The starting design is a 68-residue helical minibinder directed at a gamma-glutamylcyclotransferase AIG2-like domain-containing protein from Bordetella. All structures and binding effects described here are computed predictions, not experimental observations.

Target sequence: MDTYVFVYGTLRRGEINDLAAAAARAGLPAPEYAGAAQLRGRLYDFGDWPGLLPDPDGLPVTGDVYRIDPALLPMMDAIEEYDPAGGSCFVRRRLRLAVAGRELDCYYYPIDPAHIGDAIRTEATDWITHRKSRQG

Starting binder sequence: GINFVEQYDAMSKEEKLAHLEKGGLVMFAELTPESKAEGEQMLKDFANVSPEDKYDYMLKFIAFVANN

The binder meets the target through its N-terminal loop and helices 1, 2 and 4. In the loop, Ile2 rests on target Trp49. Along helix 1, Phe4 covers target Met75, Ala78 and Ile79, Val5 lies against target Ala22 and Arg25, Tyr8 meets target Ala26 and Met75, and Asp9 forms a salt bridge with target Arg25.

From helix 2, His19, Val26 and Met27 contact target Pro74, Pro84 and Leu73, respectively, while Glu30 makes polar contacts with target Tyr82 and Arg92. Helix 4 places Ile62 and Ala66 on target Pro70, and Asn67 on target Met1. This binder is the first working design, and every mutation below is on the binder.

## Variant 1: positions 20 and 66

Mutating Leu20 to His and Ala66 to Leu is predicted to impair binding severely. Leu20, in helix 2, only grazes target Ala71 and Pro74, whereas Ala66 sits against target Pro70. The variant cannot be placed on the target with confidence, and the effects of added polarity at one site and added bulk at the other cannot be separated. Neither mutation is kept.

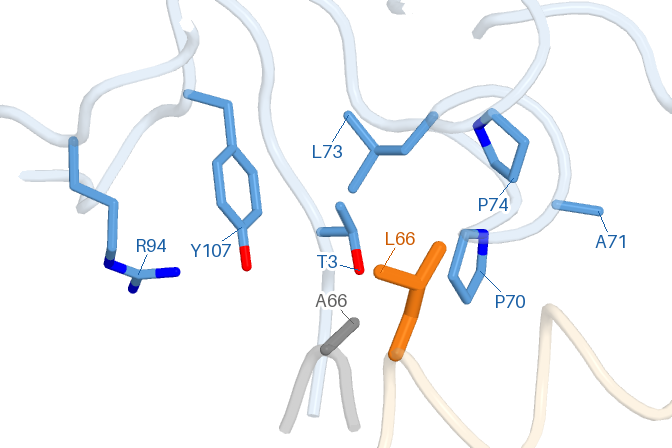
Ala66 to Leu near target Pro70, Leu73, Arg94 and Tyr107, with the old side chain in gray, the new one in orange and target residues in blue. In every panel, a dashed line is a polar contact in that particular model; only those that persist from model to model count as bonds in the text.

## Variant 2: position 66

With Ala66 to Met alone, the design is expected to be a much weaker binder. No reliable pose shows what becomes of the contact with target Pro70. Both larger side chains tried here fare badly, suggesting that this end of helix 4 has little room to spare. Alanine stays.

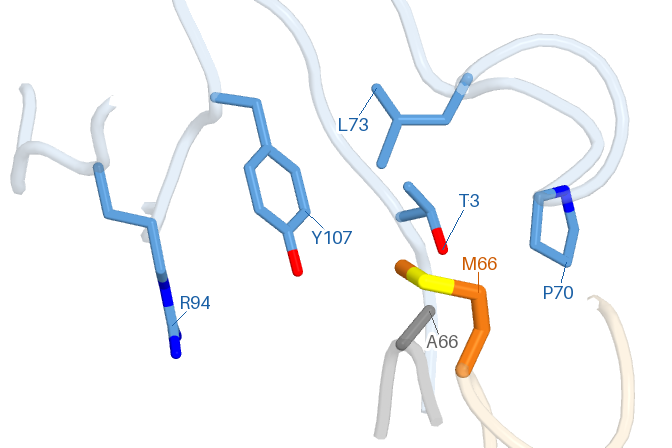
Ala66 to Met, with target Thr3, Pro70, Leu73, Arg94 and Tyr107.

## Variant 3: position 4

Changing Phe4 to Leu is predicted to impair binding and is not carried forward. The phenyl ring spans a hydrophobic patch of target Met75, Ala78 and Ile79. Leucine is also nonpolar, but its smaller, branched side chain may cover the patch less fully, although its placement is uncertain.

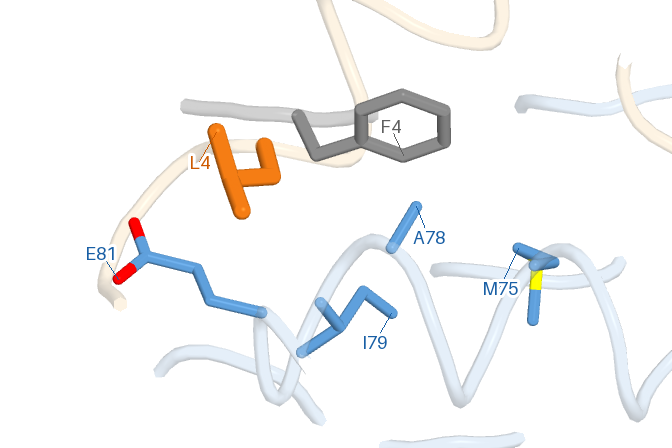
Phe4 to Leu beside target Met75, Ala78, Ile79 and Glu81.

## Variant 4: position 63

The Ala63 to Asn variant is expected to be a weaker binder, so alanine is retained. This helix 4 residue makes only marginal contact with target Pro70, and the variant has no dependable pose. The contacts therefore do not explain the loss.

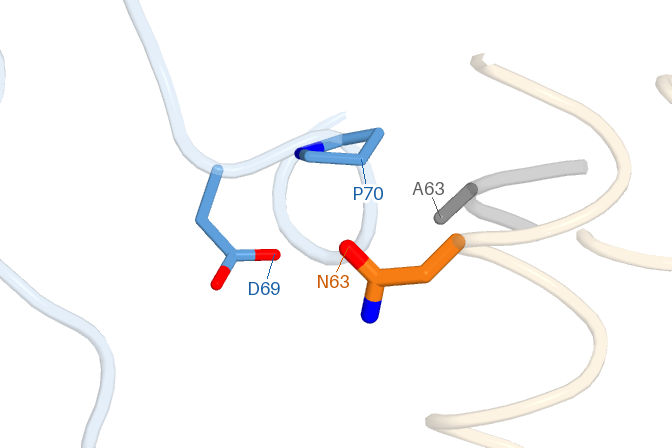
Ala63 to Asn next to target Asp69 and Pro70.

## Variant 5: position 9

Asp9 to Leu is predicted to impair binding greatly. The aspartate pairs with the positive charge of target Arg25, which leucine cannot do. Losing this salt bridge plausibly loosens helix 1, though the resulting complex is too uncertain to inspect. The working design keeps Asp9.

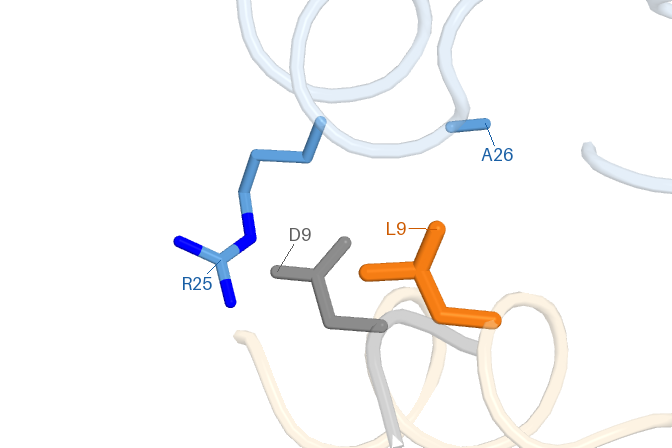
Asp9 to Leu, with target Arg25 and Ala26.

## Variant 6: position 27

Mutating Met27 to Glu yields what is expected to be a far weaker binder, and the change is dropped. Methionine lays a flexible, nonpolar side chain against target Leu73. The variant's binding mode is unresolved, but a carboxylate there would probably shed water at a cost that the leucine cannot repay.

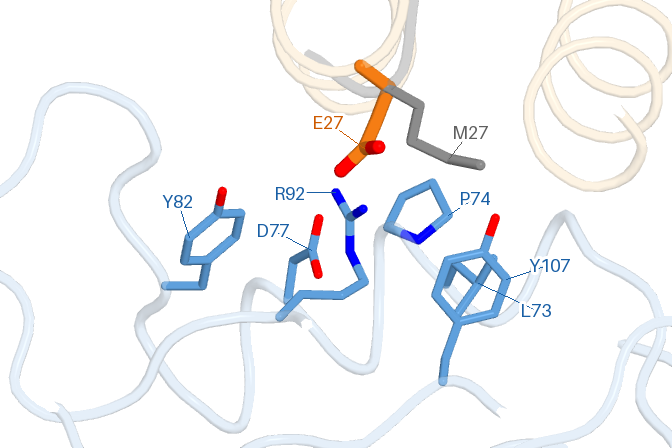
Met27 to Glu, overlaid on the earlier design's pose, with target Leu73, Pro74, Asp77, Tyr82 and Arg92.

## Variant 7: positions 2 and 8

Together, Ile2 to Leu and Tyr8 to Ile are predicted to impair binding. The first reshapes the side chain resting on target Trp49, and the second removes the aromatic ring from target Ala26 and Met75. The new contacts cannot be assigned reliably, and either mutation could be responsible. Both are set aside.

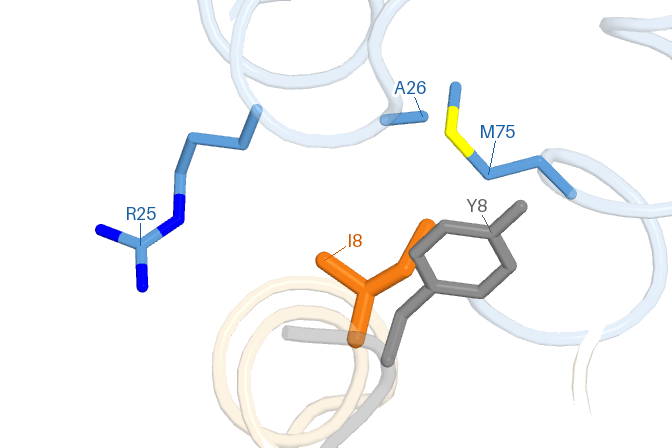
Tyr8 to Ile near target Arg25, Ala26 and Met75.

## Variant 8: position 8

Carrying only Tyr8 to Met, the design is expected to be a weaker binder, and tyrosine remains. Methionine is hydrophobic but lacks the broad, rigid face that tyrosine offers target Ala26 and Met75. A preference for the ring would fit this result and variant 7, although neither gives a trustworthy pose.

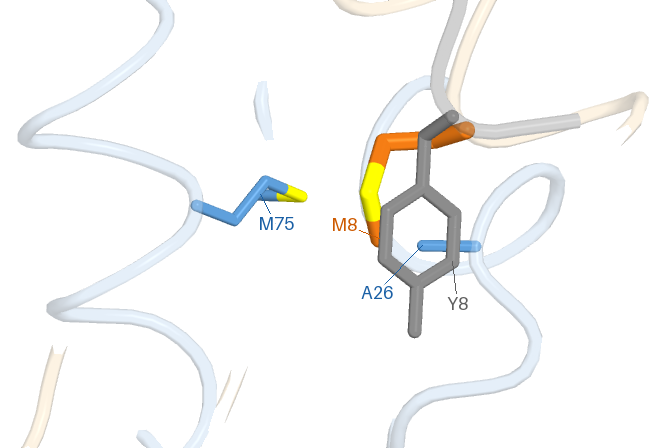
Tyr8 to Met, with target Ala26 and Met75.

## Variant 9: positions 4 and 27

Combining Phe4 to Gln with Met27 to Tyr is predicted to impair binding severely. Glutamine would bring a polar amide to target Met75, Ala78 and Ile79, while tyrosine would put a bulky ring where methionine meets target Leu73. Either could be costly, and the uncertain structure cannot distinguish them. The pair is discarded.

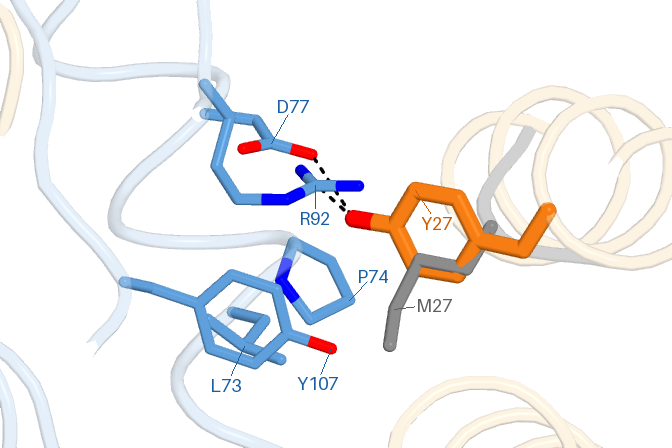
Met27 to Tyr among target Leu73, Pro74, Asp77, Arg92 and Tyr107.

## Variant 10: position 8

The Tyr8 to Glu variant is expected to be a much weaker binder and is not adopted. Its position on the target is poorly defined, but target Ala26 and Met75, which the ring contacts, offer no charge to pair with a carboxylate. The larger penalty than with methionine suggests that nonpolar character matters here as well as shape.

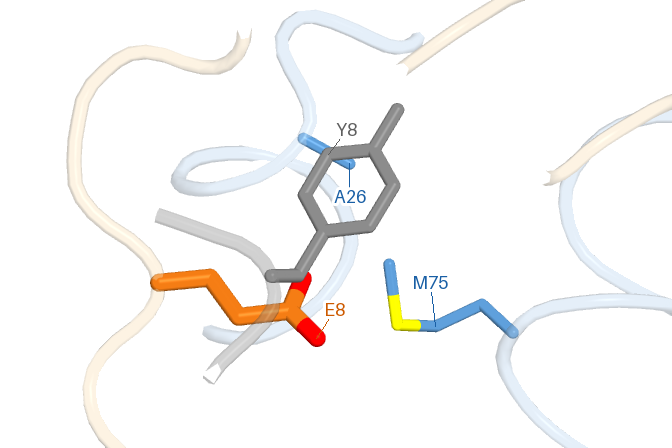
Tyr8 to Glu beside target Ala26 and Met75.

## Variant 11: position 30

Changing Glu30 to Asn is predicted to impair binding greatly. Glutamate forms a hydrogen bond with target Tyr82 and a salt bridge with target Arg92. The shorter, neutral asparagine cannot supply that charge pair, a likely reason for the loss, though no firm pose confirms it. Glu30 is retained.

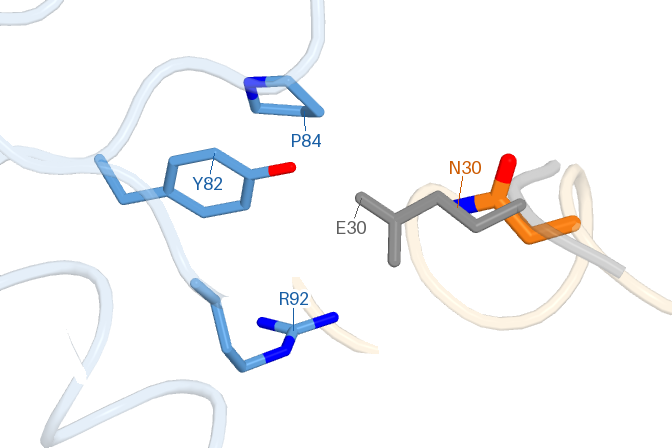
Glu30 to Asn, with target Tyr82, Pro84 and Arg92.

## Variant 12: position 1

Gly1 to Ser is predicted to improve binding. The N-terminal glycine only brushes target Asn17, Ile79 and Glu81, whereas serine settles against target Glu81 and makes a backbone-to-backbone hydrogen bond with target Ile79. Because that bond does not use the hydroxyl, serine may help by restraining a flexible terminus and adding contact surface. This variant becomes the working design.

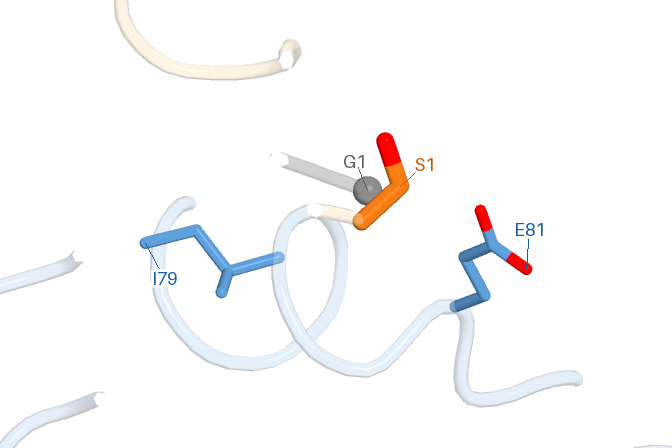
Gly1 to Ser next to target Ile79 and Glu81.

## Variant 13: position 30

When Glu30 to Asn is repeated with Ser1 in place, the result is again expected to be a far weaker binder. In this working design, Glu30 has the salt bridge to target Arg92 without the hydrogen bond to target Tyr82. The variant again lacks a clear pose, but the repeated loss points to the charge pair as the more important contact. Glutamate stays.

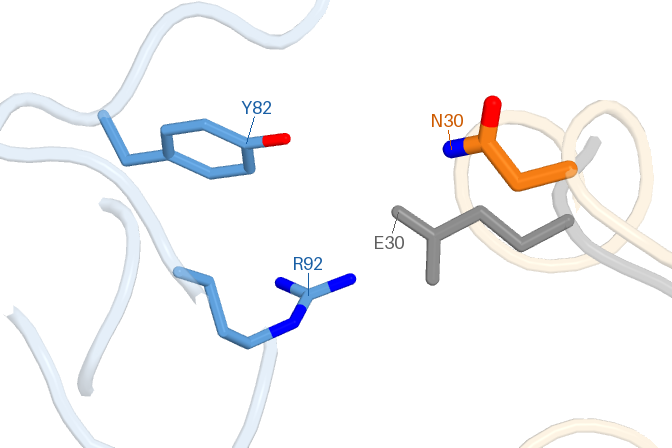
Glu30 to Asn near target Tyr82 and Arg92.

## Variant 14: position 19

Mutating His19 to Val is predicted to impair binding. Histidine lies against target Pro74, while the shorter valine scarcely reaches target Pro74 and Ala78. Elsewhere, binder Leu20 and Ile62 gain contact with that proline, and binder Val26 with target Tyr82. These additions apparently do not make up for the histidine ring, and the mutation is dropped.

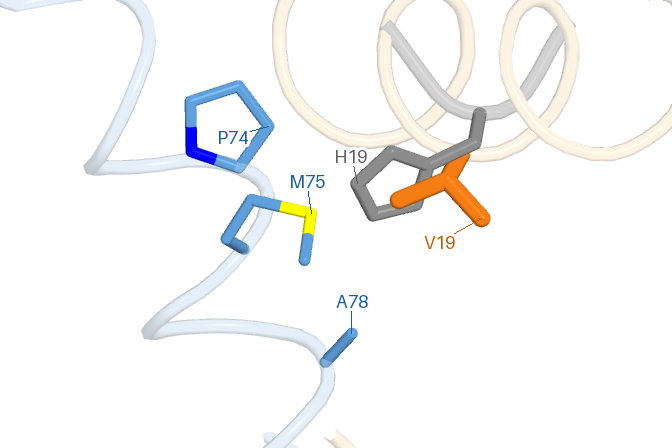
His19 to Val, with target Pro74, Met75 and Ala78.

## Variant 15: positions 1 and 19

With Ser1 to Glu and His19 to Leu, the design is expected to be a weaker binder. Serine's partners are target Ile79 and Glu81, and the latter could repel a glutamate. Leucine, like valine before it, removes the ring from target Pro74. The modelled complex is unreliable and neither effect is isolated. The working design is unchanged.

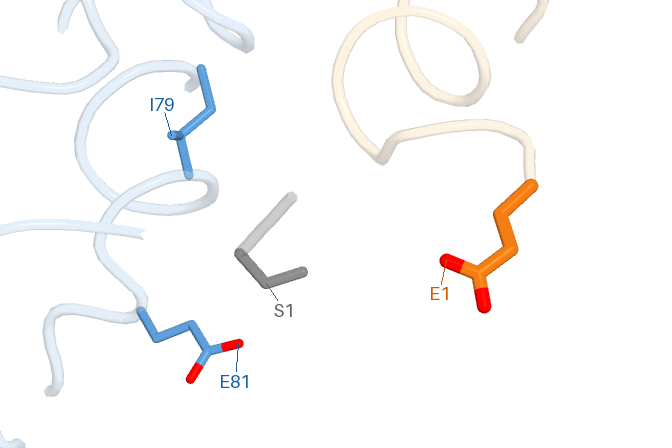
Ser1 to Glu, overlaid on the earlier design's pose, with target Ile79 and Glu81.

## Variant 16: positions 55 and 59

Tyr55 to Arg and Leu59 to Lys, both in helix 4, are together predicted to improve binding greatly. Tyrosine hardly contacts target Ala26, but arginine hydrogen-bonds to the backbone of target Ala26 and Gly27. Leucine only skims target Leu28 and Ala71, while lysine lies against both. Binder Ile62 also gains contact with target Pro74, and binder Phe4 loses target Ile79.

Long, flexible side chains seem to bridge a gap here, with arginine offering donors to backbone carbonyls and lysine offering its hydrocarbon stem to a nonpolar surface. Their separate contributions are unknown, and both enter the working design.

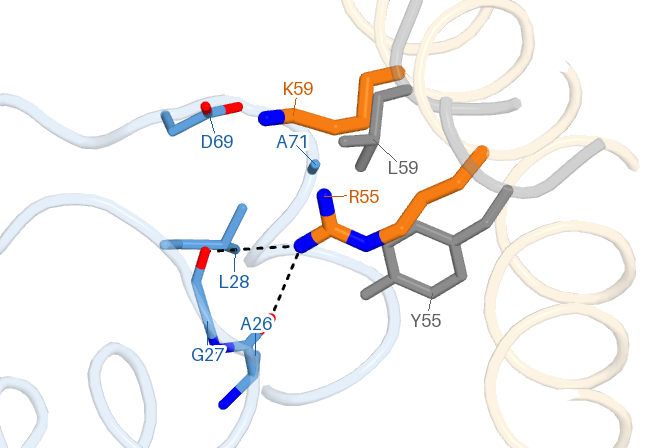
Tyr55 to Arg and Leu59 to Lys, with target Ala26, Gly27, Leu28, Asp69 and Ala71.

## Variant 17: position 5

The Val5 to Leu variant is expected to be a stronger binder. In the working design, valine rests only on target Arg25, whereas leucine also reaches target Asn17 and Ala22. Binder Ser1 gains a hydrogen bond to target Asn17 and binder Phe4 recovers target Ile79, while binder Glu30 loses a hydrogen bond to target Tyr82 that comes and goes between designs. The longer side chain probably fills the space beside helix 1 more completely, and it is kept.

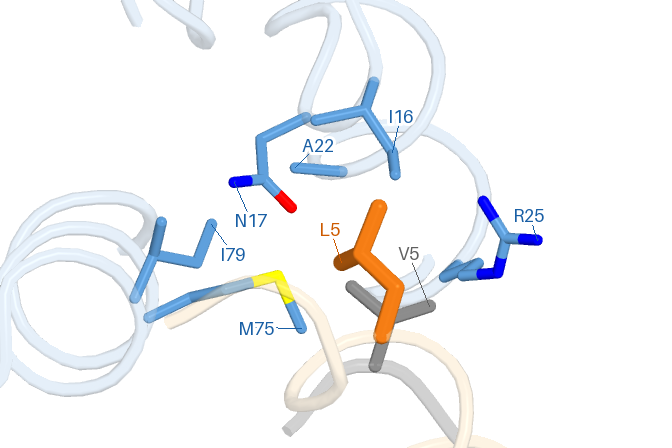
Val5 to Leu among target Ile16, Asn17, Ala22, Arg25, Met75 and Ile79.

## The final design and the target's preferences

The best design overall combines Gly1 to Ser, Val5 to Leu, Tyr55 to Arg and Leu59 to Lys, and is expected to be a much stronger binder than the starting design. Its confidently modelled interface also includes a salt bridge from binder Lys59 to target Asp69 and a backbone hydrogen bond from binder Ala66 to target Arg94.

Final binder sequence: SINFLEQYDAMSKEEKLAHLEKGGLVMFAELTPESKAEGEQMLKDFANVSPEDKRDYMKKFIAFVANN

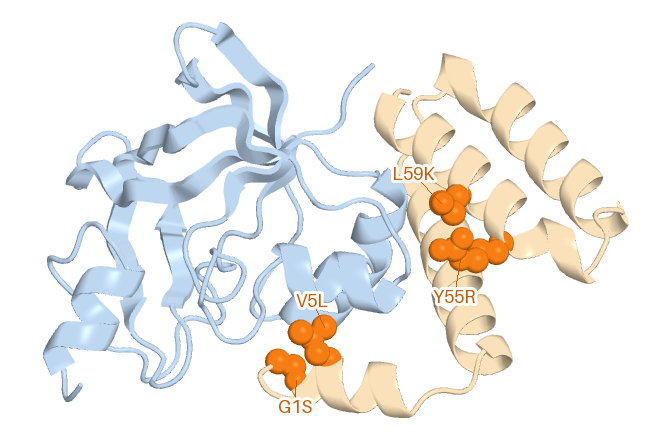
The whole final complex, with the target in pale blue, the binder in pale orange and side chains that differ from the start as orange spheres.

The predictions favor a binder that covers the target's nonpolar surface from Pro70 to Ile79 with closely fitting side chains. On the binder, this means aromatic rings at positions 4 and 8, histidine at 19, methionine at 27 and small alanines at 63 and 66. Around that core, they favor acidic residues at binder positions 9 and 30 to pair with target Arg25 and Arg92.

The predicted gains come where the binder's contact is initially light or incomplete: serine at position 1, leucine at 5, and arginine at 55 together with lysine at 59. The changes to avoid, by the same predictions, are removing either acidic partner of the target's arginines, placing a carboxylate at binder position 8 or 27, trading the rings at 4, 8 or 19 for open chains, and enlarging the residues at 63 or 66.